Mutating a nanobody against a bacterial polyketide cyclase

The starting design was a 122-residue nanobody modelled against a polyketide cyclase from Pseudomonadota. Every structure and effect described here came from computational prediction, not measurement.

Target: MPAHVAFAAMLIRRPVAEVFAAFTDPAITARFWFSDGSAALREPGQRAHWRWSWYGFESPVEVLEITPPTSLKLRWGAGDDAGIVSWRFTPRGDDAAFVEIEHAGFQGDADAVIRQLRDSTEGSAFVLAGAKAWLEQGVQLNLVPDRHPDAHVEVG

Starting nanobody: QVQLQESGGGLVQAGGSLRLSCAKSGRGSMTGVAGWFRQAPGKEREFVAAISLDLGLTNYADSVKGRFTILRDKGMNTAYLQMNSLEPEDTAVYYCAAAERIPGKLEGYDFWGQGTQVTVSS

A model of the two together, with the target as the first chain:
């Protein structure tokens, strides 16, 4: 049975080691993706917890495979319904990397799979665009929290 | 029209566990966001946990973190609330709720179940 895969890709004009670090060091990743992460990703079996505090959402992640600076594979979420997210980082000369993100393991019927593919593809594209802006220009675009401005949790 | 039905409530001793289930009416997988709320006698309904079924992301009230886990089955027909290390303060009617998009607050949930009673004895 063929698996459905959400896919996004982006050339980021920074050295591959720097681009890889942006996705494994939560101090950097939080500039364009989540609000905070509990640990840097370094080795297989390692677990971390990511939060999108503006939405009140969070997820556990587990490193399945990691080969600096070229690949990262994570289990995304808890339980038997967890998905698999994979990064490939391909150097393009000394000063750029082509980043590919795949998200697989979607569950449910065709309509549910289509919704998950759509949302993951959009999210991955925003993450890559935000990473490009931050790494190349030092600009934090806030694409992720601005996608659903009416879904922000209320403070007290 | 979506209708939600909770099950799995009951009486349990402190320290015990229960698993609540939430199923939607009709055929097809659950999508969007599923949430659990609870209401103790004389108190307002409060948030317990939510899962974005589309994104696989979760949210937990501080009072239940580490003890409760919201899950979905592989077929995405049912959302579950696994409740461990139950305390008498967890006694309440538990409601399943659903929304098409990520809600920021209680008013953003469009569909509600009838509730299931959970009673934790000391």
């Amino acid at each position: 049975m063929p698996a459905h895969v959400a896919f996004a890709a982006m050339l980021i004009r920074r050295p591959v080691a720097e681009v890889f670090a942006a996705f494994t060091d939560p101090a950097i990743t939080a500039r364009f993706w989540f609000s905070d992460g509990s640990a840097a990703l370094r080795e297989p079996g390692q677990r971390a917890h990511w939060r999108w505090s503006w939405y009140g959402f969070e997820s556990p992640v587990e490193v399945l495979e990691i080969t600096p600076p070229t690949s990262l594979k994570l289990r995304w979420g808890a339980g038997d319904d967890a998905g698999i997210v994979s990064w490939r980082f391909t150097p393009r000369g000394d000063d750029a990397a082509f980043v590919e993100i795949e998200h697989a393991g979607f569950q449910g019927d065709a309509d549910a799979v289509i919704r998950q593919l759509r949302d993951s593809t959009e999210g991955s594209a925003f993450v890559l665009a935000g990473a490009k802006a931050w790494l190349e220009q030092g600009v934090q675009l806030n694409l992720v929290p601005d996608r659903h401005p009416d879904a922000h949790v209320e403070v007290g | 029209q979506v209708q939600l039905q909770e099950s799995g409530g009951g009486l349990v001793q402190a320290g015990g566990s229960l698993r609540l289930s939430c199923a939607k009416s009709g055929r097809g997988s659950m999508t969007g966001v599923a949430g659990w709320f609870r209401q103790a006698p004389g108190k307002e309904r409060e948030f317990v946990a939510a899962i974005s079924l589309d994104l696989g992301l979760t949210n937990y009230a501080d009072s239940v973190k580490g003890r409760f886990t919201i899950l979905r089955d592989k077929g995405m027909n049912t959302a579950y609330l696994q409740m461990n290390s139950l305390e008498p303060e967890d006694t309440a009617v538990y409601y399943c709720a659903a929304a098409e998009r990520i809600p920021g607050k209680l008013e953003g949930y469009d569909f509600w179940g009838q509730g299931t009673q959970v009673t934790v004895s000391s």

Numbering runs sequentially along each chain, with no antibody scheme, and residues are the nanobody's unless marked as the target's.

CDR2 lay along a target strand, with Thr58 pairing backbones with target Glu58 and Leu57 resting on target Trp52, Phe57 and Trp76. Asp54 and Glu100 formed salt bridges to target Arg115 on a helix. In CDR1, Ser29 hydrogen-bonded to target Asp109, while Ile102 in CDR3 touched target Phe57 and Ala151.

1. Ser29Arg, Leu53Ile and Ile102Asn together gave a predicted loss. Arg29 traded serine's hydrogen bonds with target Asp109 for a salt bridge, and position 53 hardly touched the target either way. Asn102 kept target Phe57 and bonded to the backbone of target Tyr55, but let go of target Ala151. The new polar contacts may not have repaid what was lost.

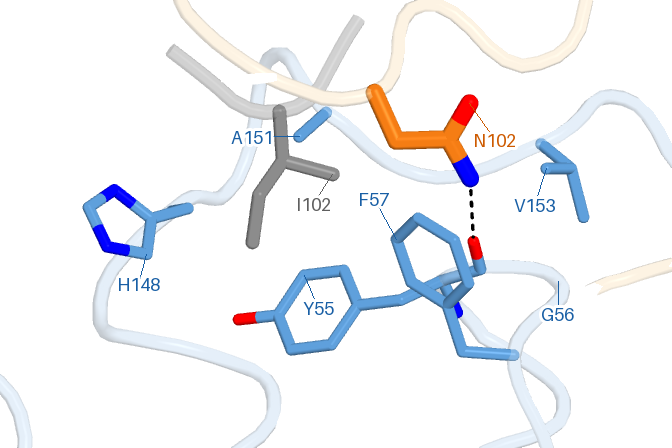
Ile102Asn near target Tyr55, Phe57 and Ala151, with the old side chain gray, the new one orange and target residues blue. Throughout, dashed lines are the polar contacts of just the one model drawn; the description keeps to bonds found in a majority of the models.

2. Leu53Asn with Thr58Met was predicted to diminish binding sharply. Leu53 had only grazed target Gln116, while Thr58 had bonded to the backbone of target Glu58. The variant could not be docked with confidence, so its contacts offered no explanation.

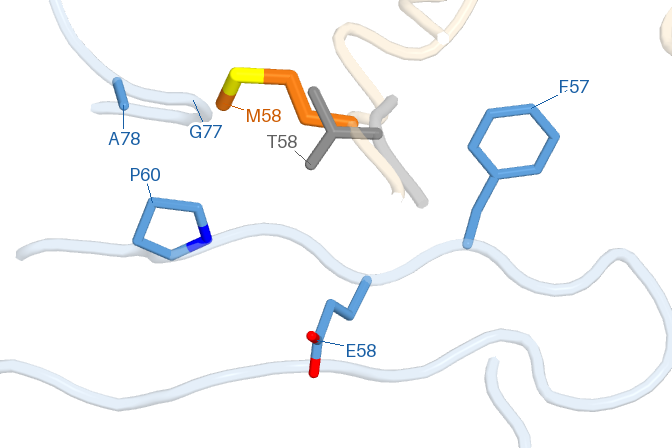
Thr58Met beside target Phe57, Glu58 and Pro60.

3. For Leu55Gln with Asn59Gly, the predicted effect was strongly positive. Gln55 retained the backbone bond to target Trp76 and added a hydrogen bond to target Asp119, which no longer sat close to the like-charged Asp54. Gly59 gave up asparagine's contacts with target Gly56 and Phe57, and Ala50 now packed on that phenylalanine. Removing a side chain may have let the nanobody settle against the strand. This became the baseline.

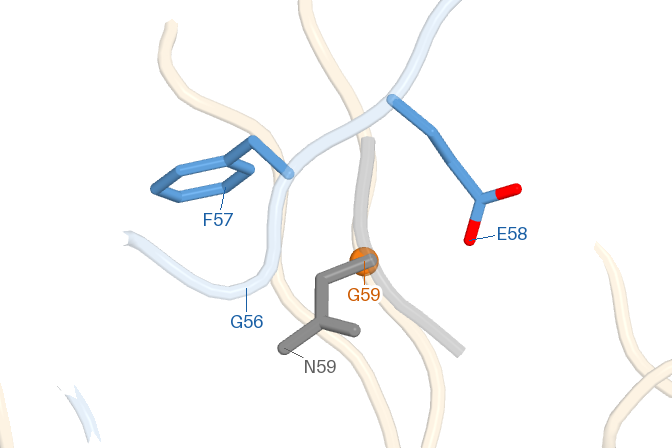
Asn59Gly facing target Gly56, Phe57 and Glu58.

4. Thr58Ile was predicted to be neutral. Isoleucine preserved the backbone pairing with target Glu58 and added some packing against it, suggesting that the main chain did the useful work here. The baseline kept threonine.

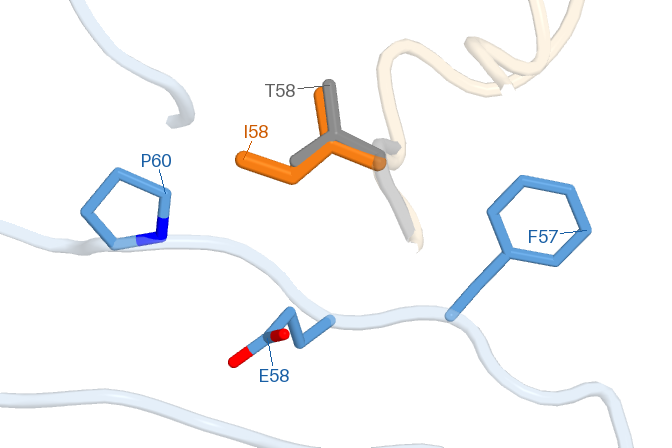
Thr58Ile alongside target Phe57, Glu58 and Pro60.

5. Combining Gly28Tyr and Gly59His produced a large predicted loss. The glycines had sat at the edge of contact, Gly28 by target Asp109 and Gly59 by target Gly56, Phe57 and Glu58. No reliable binding pose emerged. Either ring could have crowded the interface or strained a loop that needed glycine's flexibility.

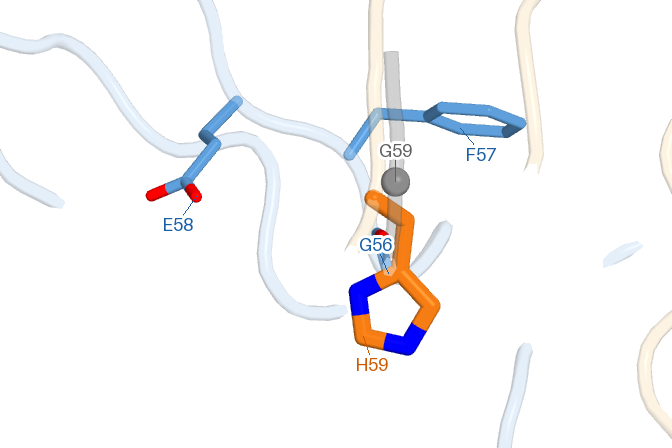
Gly59His with target Gly56, Phe57 and Glu58.

6. Met30Leu, Ile102Phe and Pro103Thr were jointly predicted to boost binding. Phe102 kept target Phe57 and Ala151 and also reached target Tyr55 and His148, an aromatic patch well suited to another ring. Positions 30 and 103 made little contact before or after, but Gly104 and Lys105 gained backbone bonds to target Ala151 and Asp150, respectively. Better packing and a reshaped CDR3 could both have contributed. All three mutations entered the baseline.

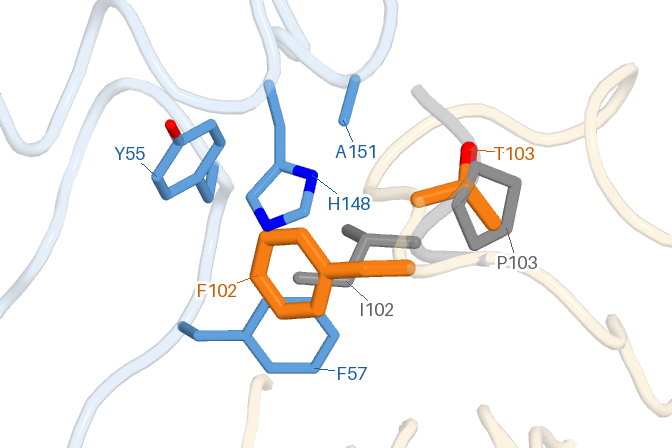
Ile102Phe and Pro103Thr near target Tyr55, Phe57, His148 and Ala151.

7. The predicted effect of Asp54Tyr with Phe102Tyr was strongly negative. Tyr54 still lay against target Arg115 and Asp119 but could not form the salt bridge. Tyr102 held only target His148, perhaps because its hydroxyl fitted poorly in the patch. Ser29 also lost its bonds to target Asp109, so the disruption extended to CDR1.

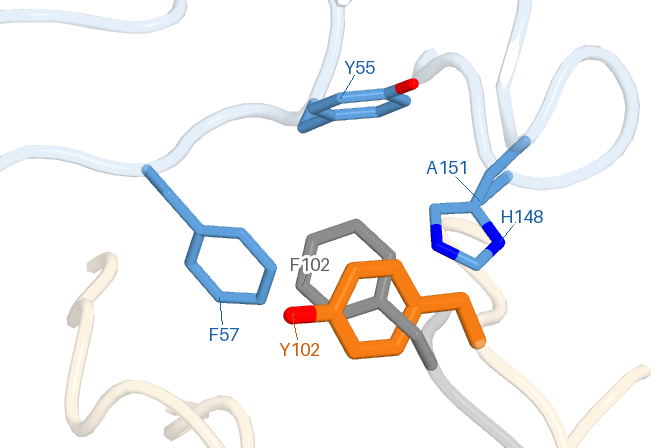
Phe102Tyr among target Tyr55, Phe57, His148 and Ala151.

8. A variant carrying Asp54Tyr, Thr58Leu and Lys105Gln was predicted to be deleterious. Leu58 maintained the strand pairing, and Gln105 bonded to the backbone of target His152 as well as Asp150. Once again, the salt bridge from position 54 to target Arg115 vanished along with Ser29's hydrogen bonds, making Tyr54 the leading suspect.

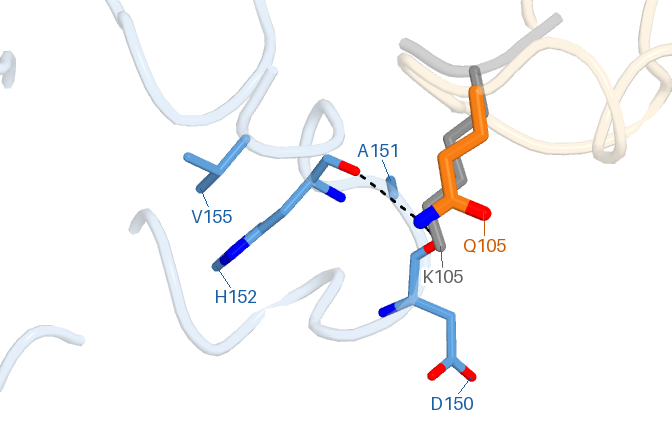
Lys105Gln next to target Asp150, Ala151 and His152.

9. Thr58Leu alone left predicted binding essentially unchanged. The backbone bond to target Glu58 survived, as it had with isoleucine. That pointed to Asp54Tyr, Lys105Gln or both as the source of the previous loss. Threonine stayed in the baseline.

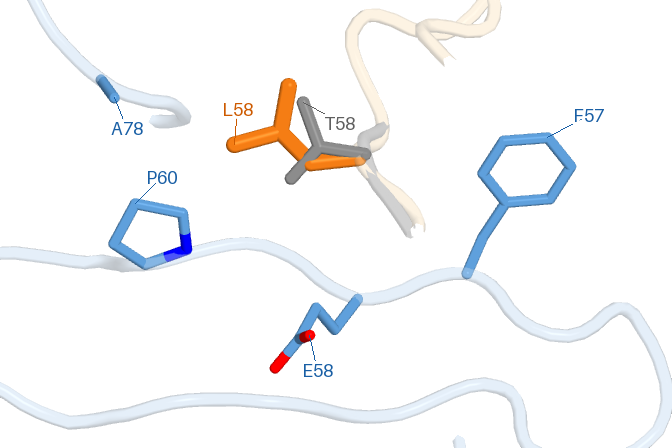
Thr58Leu near target Phe57, Glu58 and Pro60.

10. Gly28Arg, Ser29Phe and Ala50Tyr brought a steep predicted loss. Gly28 and Ser29 had faced target Asp109, and Ala50 had packed on target Phe57. The model found no convincing placement for this variant. With three small residues enlarged at once, crowding was plausible but could not be pinned on any one.

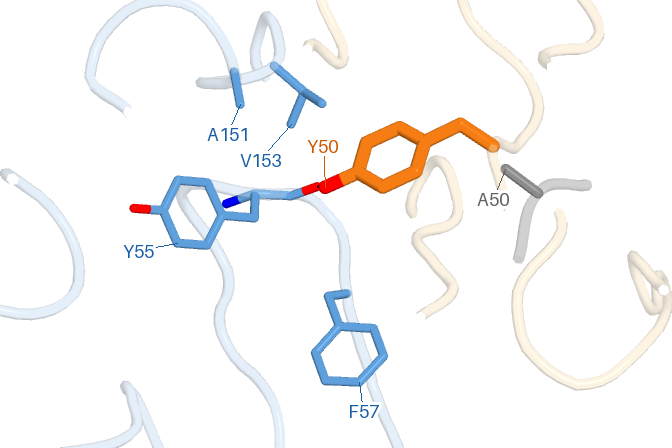
Ala50Tyr with target Tyr55, Phe57 and Ala151.

11. Gly104Val was predicted to be beneficial. Glycine's backbone bond to target Ala151 gave way to valine packing on target Phe57. Lys105 shifted to touch target Ala151 and bond to the backbone of target His152, while Glu100 lost a backbone bond to target Arg115. Extra nonpolar cover over the phenylalanine probably outweighed the lost bonds, and Val104 joined the baseline.

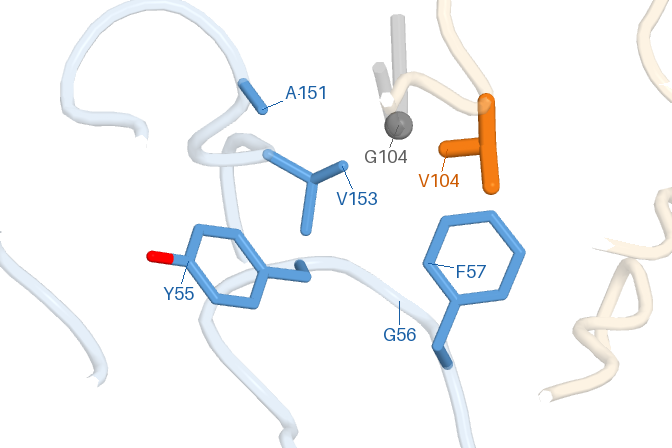
Gly104Val beside target Phe57, Ala151 and Val153.

12. Together, Gly32Tyr, Ala50Thr and Lys105Glu were predicted to diminish binding greatly. Position 32 made only glancing contact before and after, and Thr50 still touched target Phe57. Glu105 lost lysine's bonds to the backbone of target Asp150 and His152, possibly because a negative charge was unwelcome near that aspartate. Ser29's bonds to target Asp109 disappeared too.

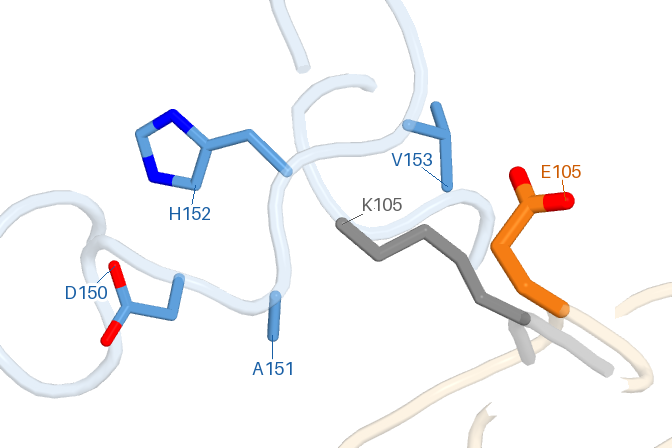
Lys105Glu near target Asp150, Ala151, His152 and Val153.

13. Reverting with Gln55Leu had a neutral predicted effect. Leucine kept the backbone bond to target Trp76 and still packed on target Asp119, although the hydrogen bond to that aspartate was gone and Asp54 again sat near its like charge. This suggested that Asn59Gly had supplied most of the gain in variant 3. The baseline retained Gln55.

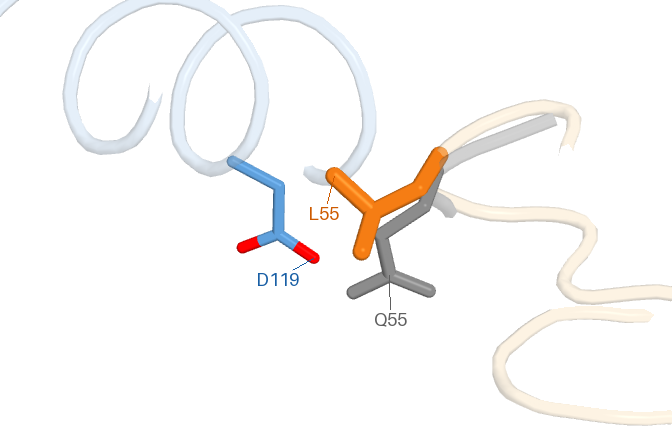
Gln55Leu beside target Asp119.

14. Leu30Val paired with Gly59Phe had a strongly negative predicted effect. Leu30 had just brushed target Ala112, and Gly59 target Gly56 and Phe57. No trustworthy complex was obtained, echoing the variant with histidine at 59. A shortage of room there would fit both results, though neither ring was tested alone.

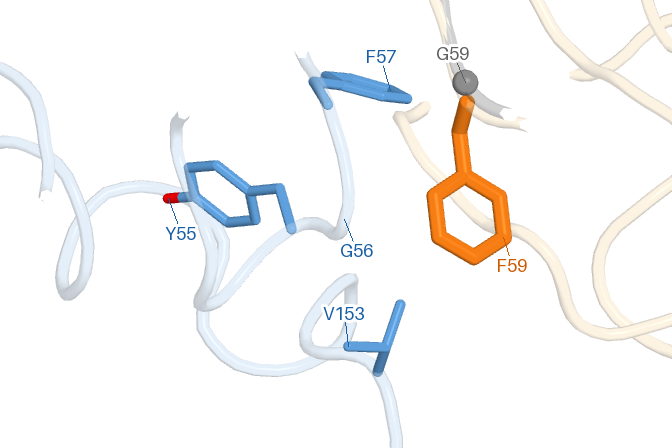
Gly59Phe facing target Tyr55, Gly56 and Phe57.

15. Thr31Lys, Asp54Asn and Thr103Asn resulted in a predicted loss. Lys31 dropped threonine's contact with target Ala112 and put a positive charge against target Arg115. Asn54 packed along the same helix without the salt bridge, and position 103 remained peripheral. Ser29 switched from target Asp109 to Arg115. A poorer charge match with the arginine was a likely contributor, and the baseline stood.

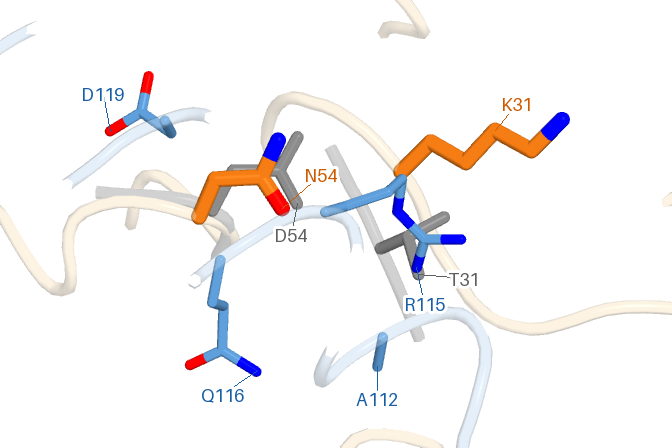
Asp54Asn and Thr31Lys by target Ala112, Arg115, Gln116 and Asp119.

The best design was variant 11, carrying Met30Leu, Leu55Gln, Asn59Gly, Ile102Phe, Pro103Thr and Gly104Val. It showed a large predicted gain over the start, with a confidently modelled interface.

Final nanobody: QVQLQESGGGLVQAGGSLRLSCAKSGRGSLTGVAGWFRQAPGKEREFVAAISLDQGLTGYADSVKGRFTILRDKGMNTAYLQMNSLEPEDTAVYYCAAAERFTVKLEGYDFWGQGTQVTVSS

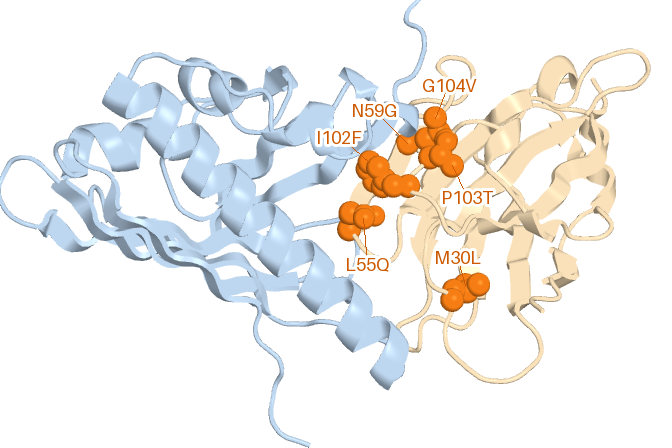
The final complex, with the target pale blue, the nanobody pale orange and side chains that differ from the start as orange spheres.

Overall, the predictions favored close, mostly nonpolar packing around target Phe57, supplied by Ala50, Ser52, Leu57, Phe102 and Val104, with glycine leaving room at 59. Positions 55 and 58 appeared to work through their backbones, accepting glutamine or leucine at 55 and threonine, isoleucine or leucine at 58. Around that core, the preferred designs kept a negative Asp54 against target Arg115, a small hydrogen-bonding Ser29 at target Asp109, and Lys105 along the backbone of target Asp150 and His152.

The changes to avoid, judging from predicted losses in combined variants, were rings at 59, bulky residues at 28 or 29, asparagine or tyrosine at 102, removal of the charge at 54, and a negative charge at 105.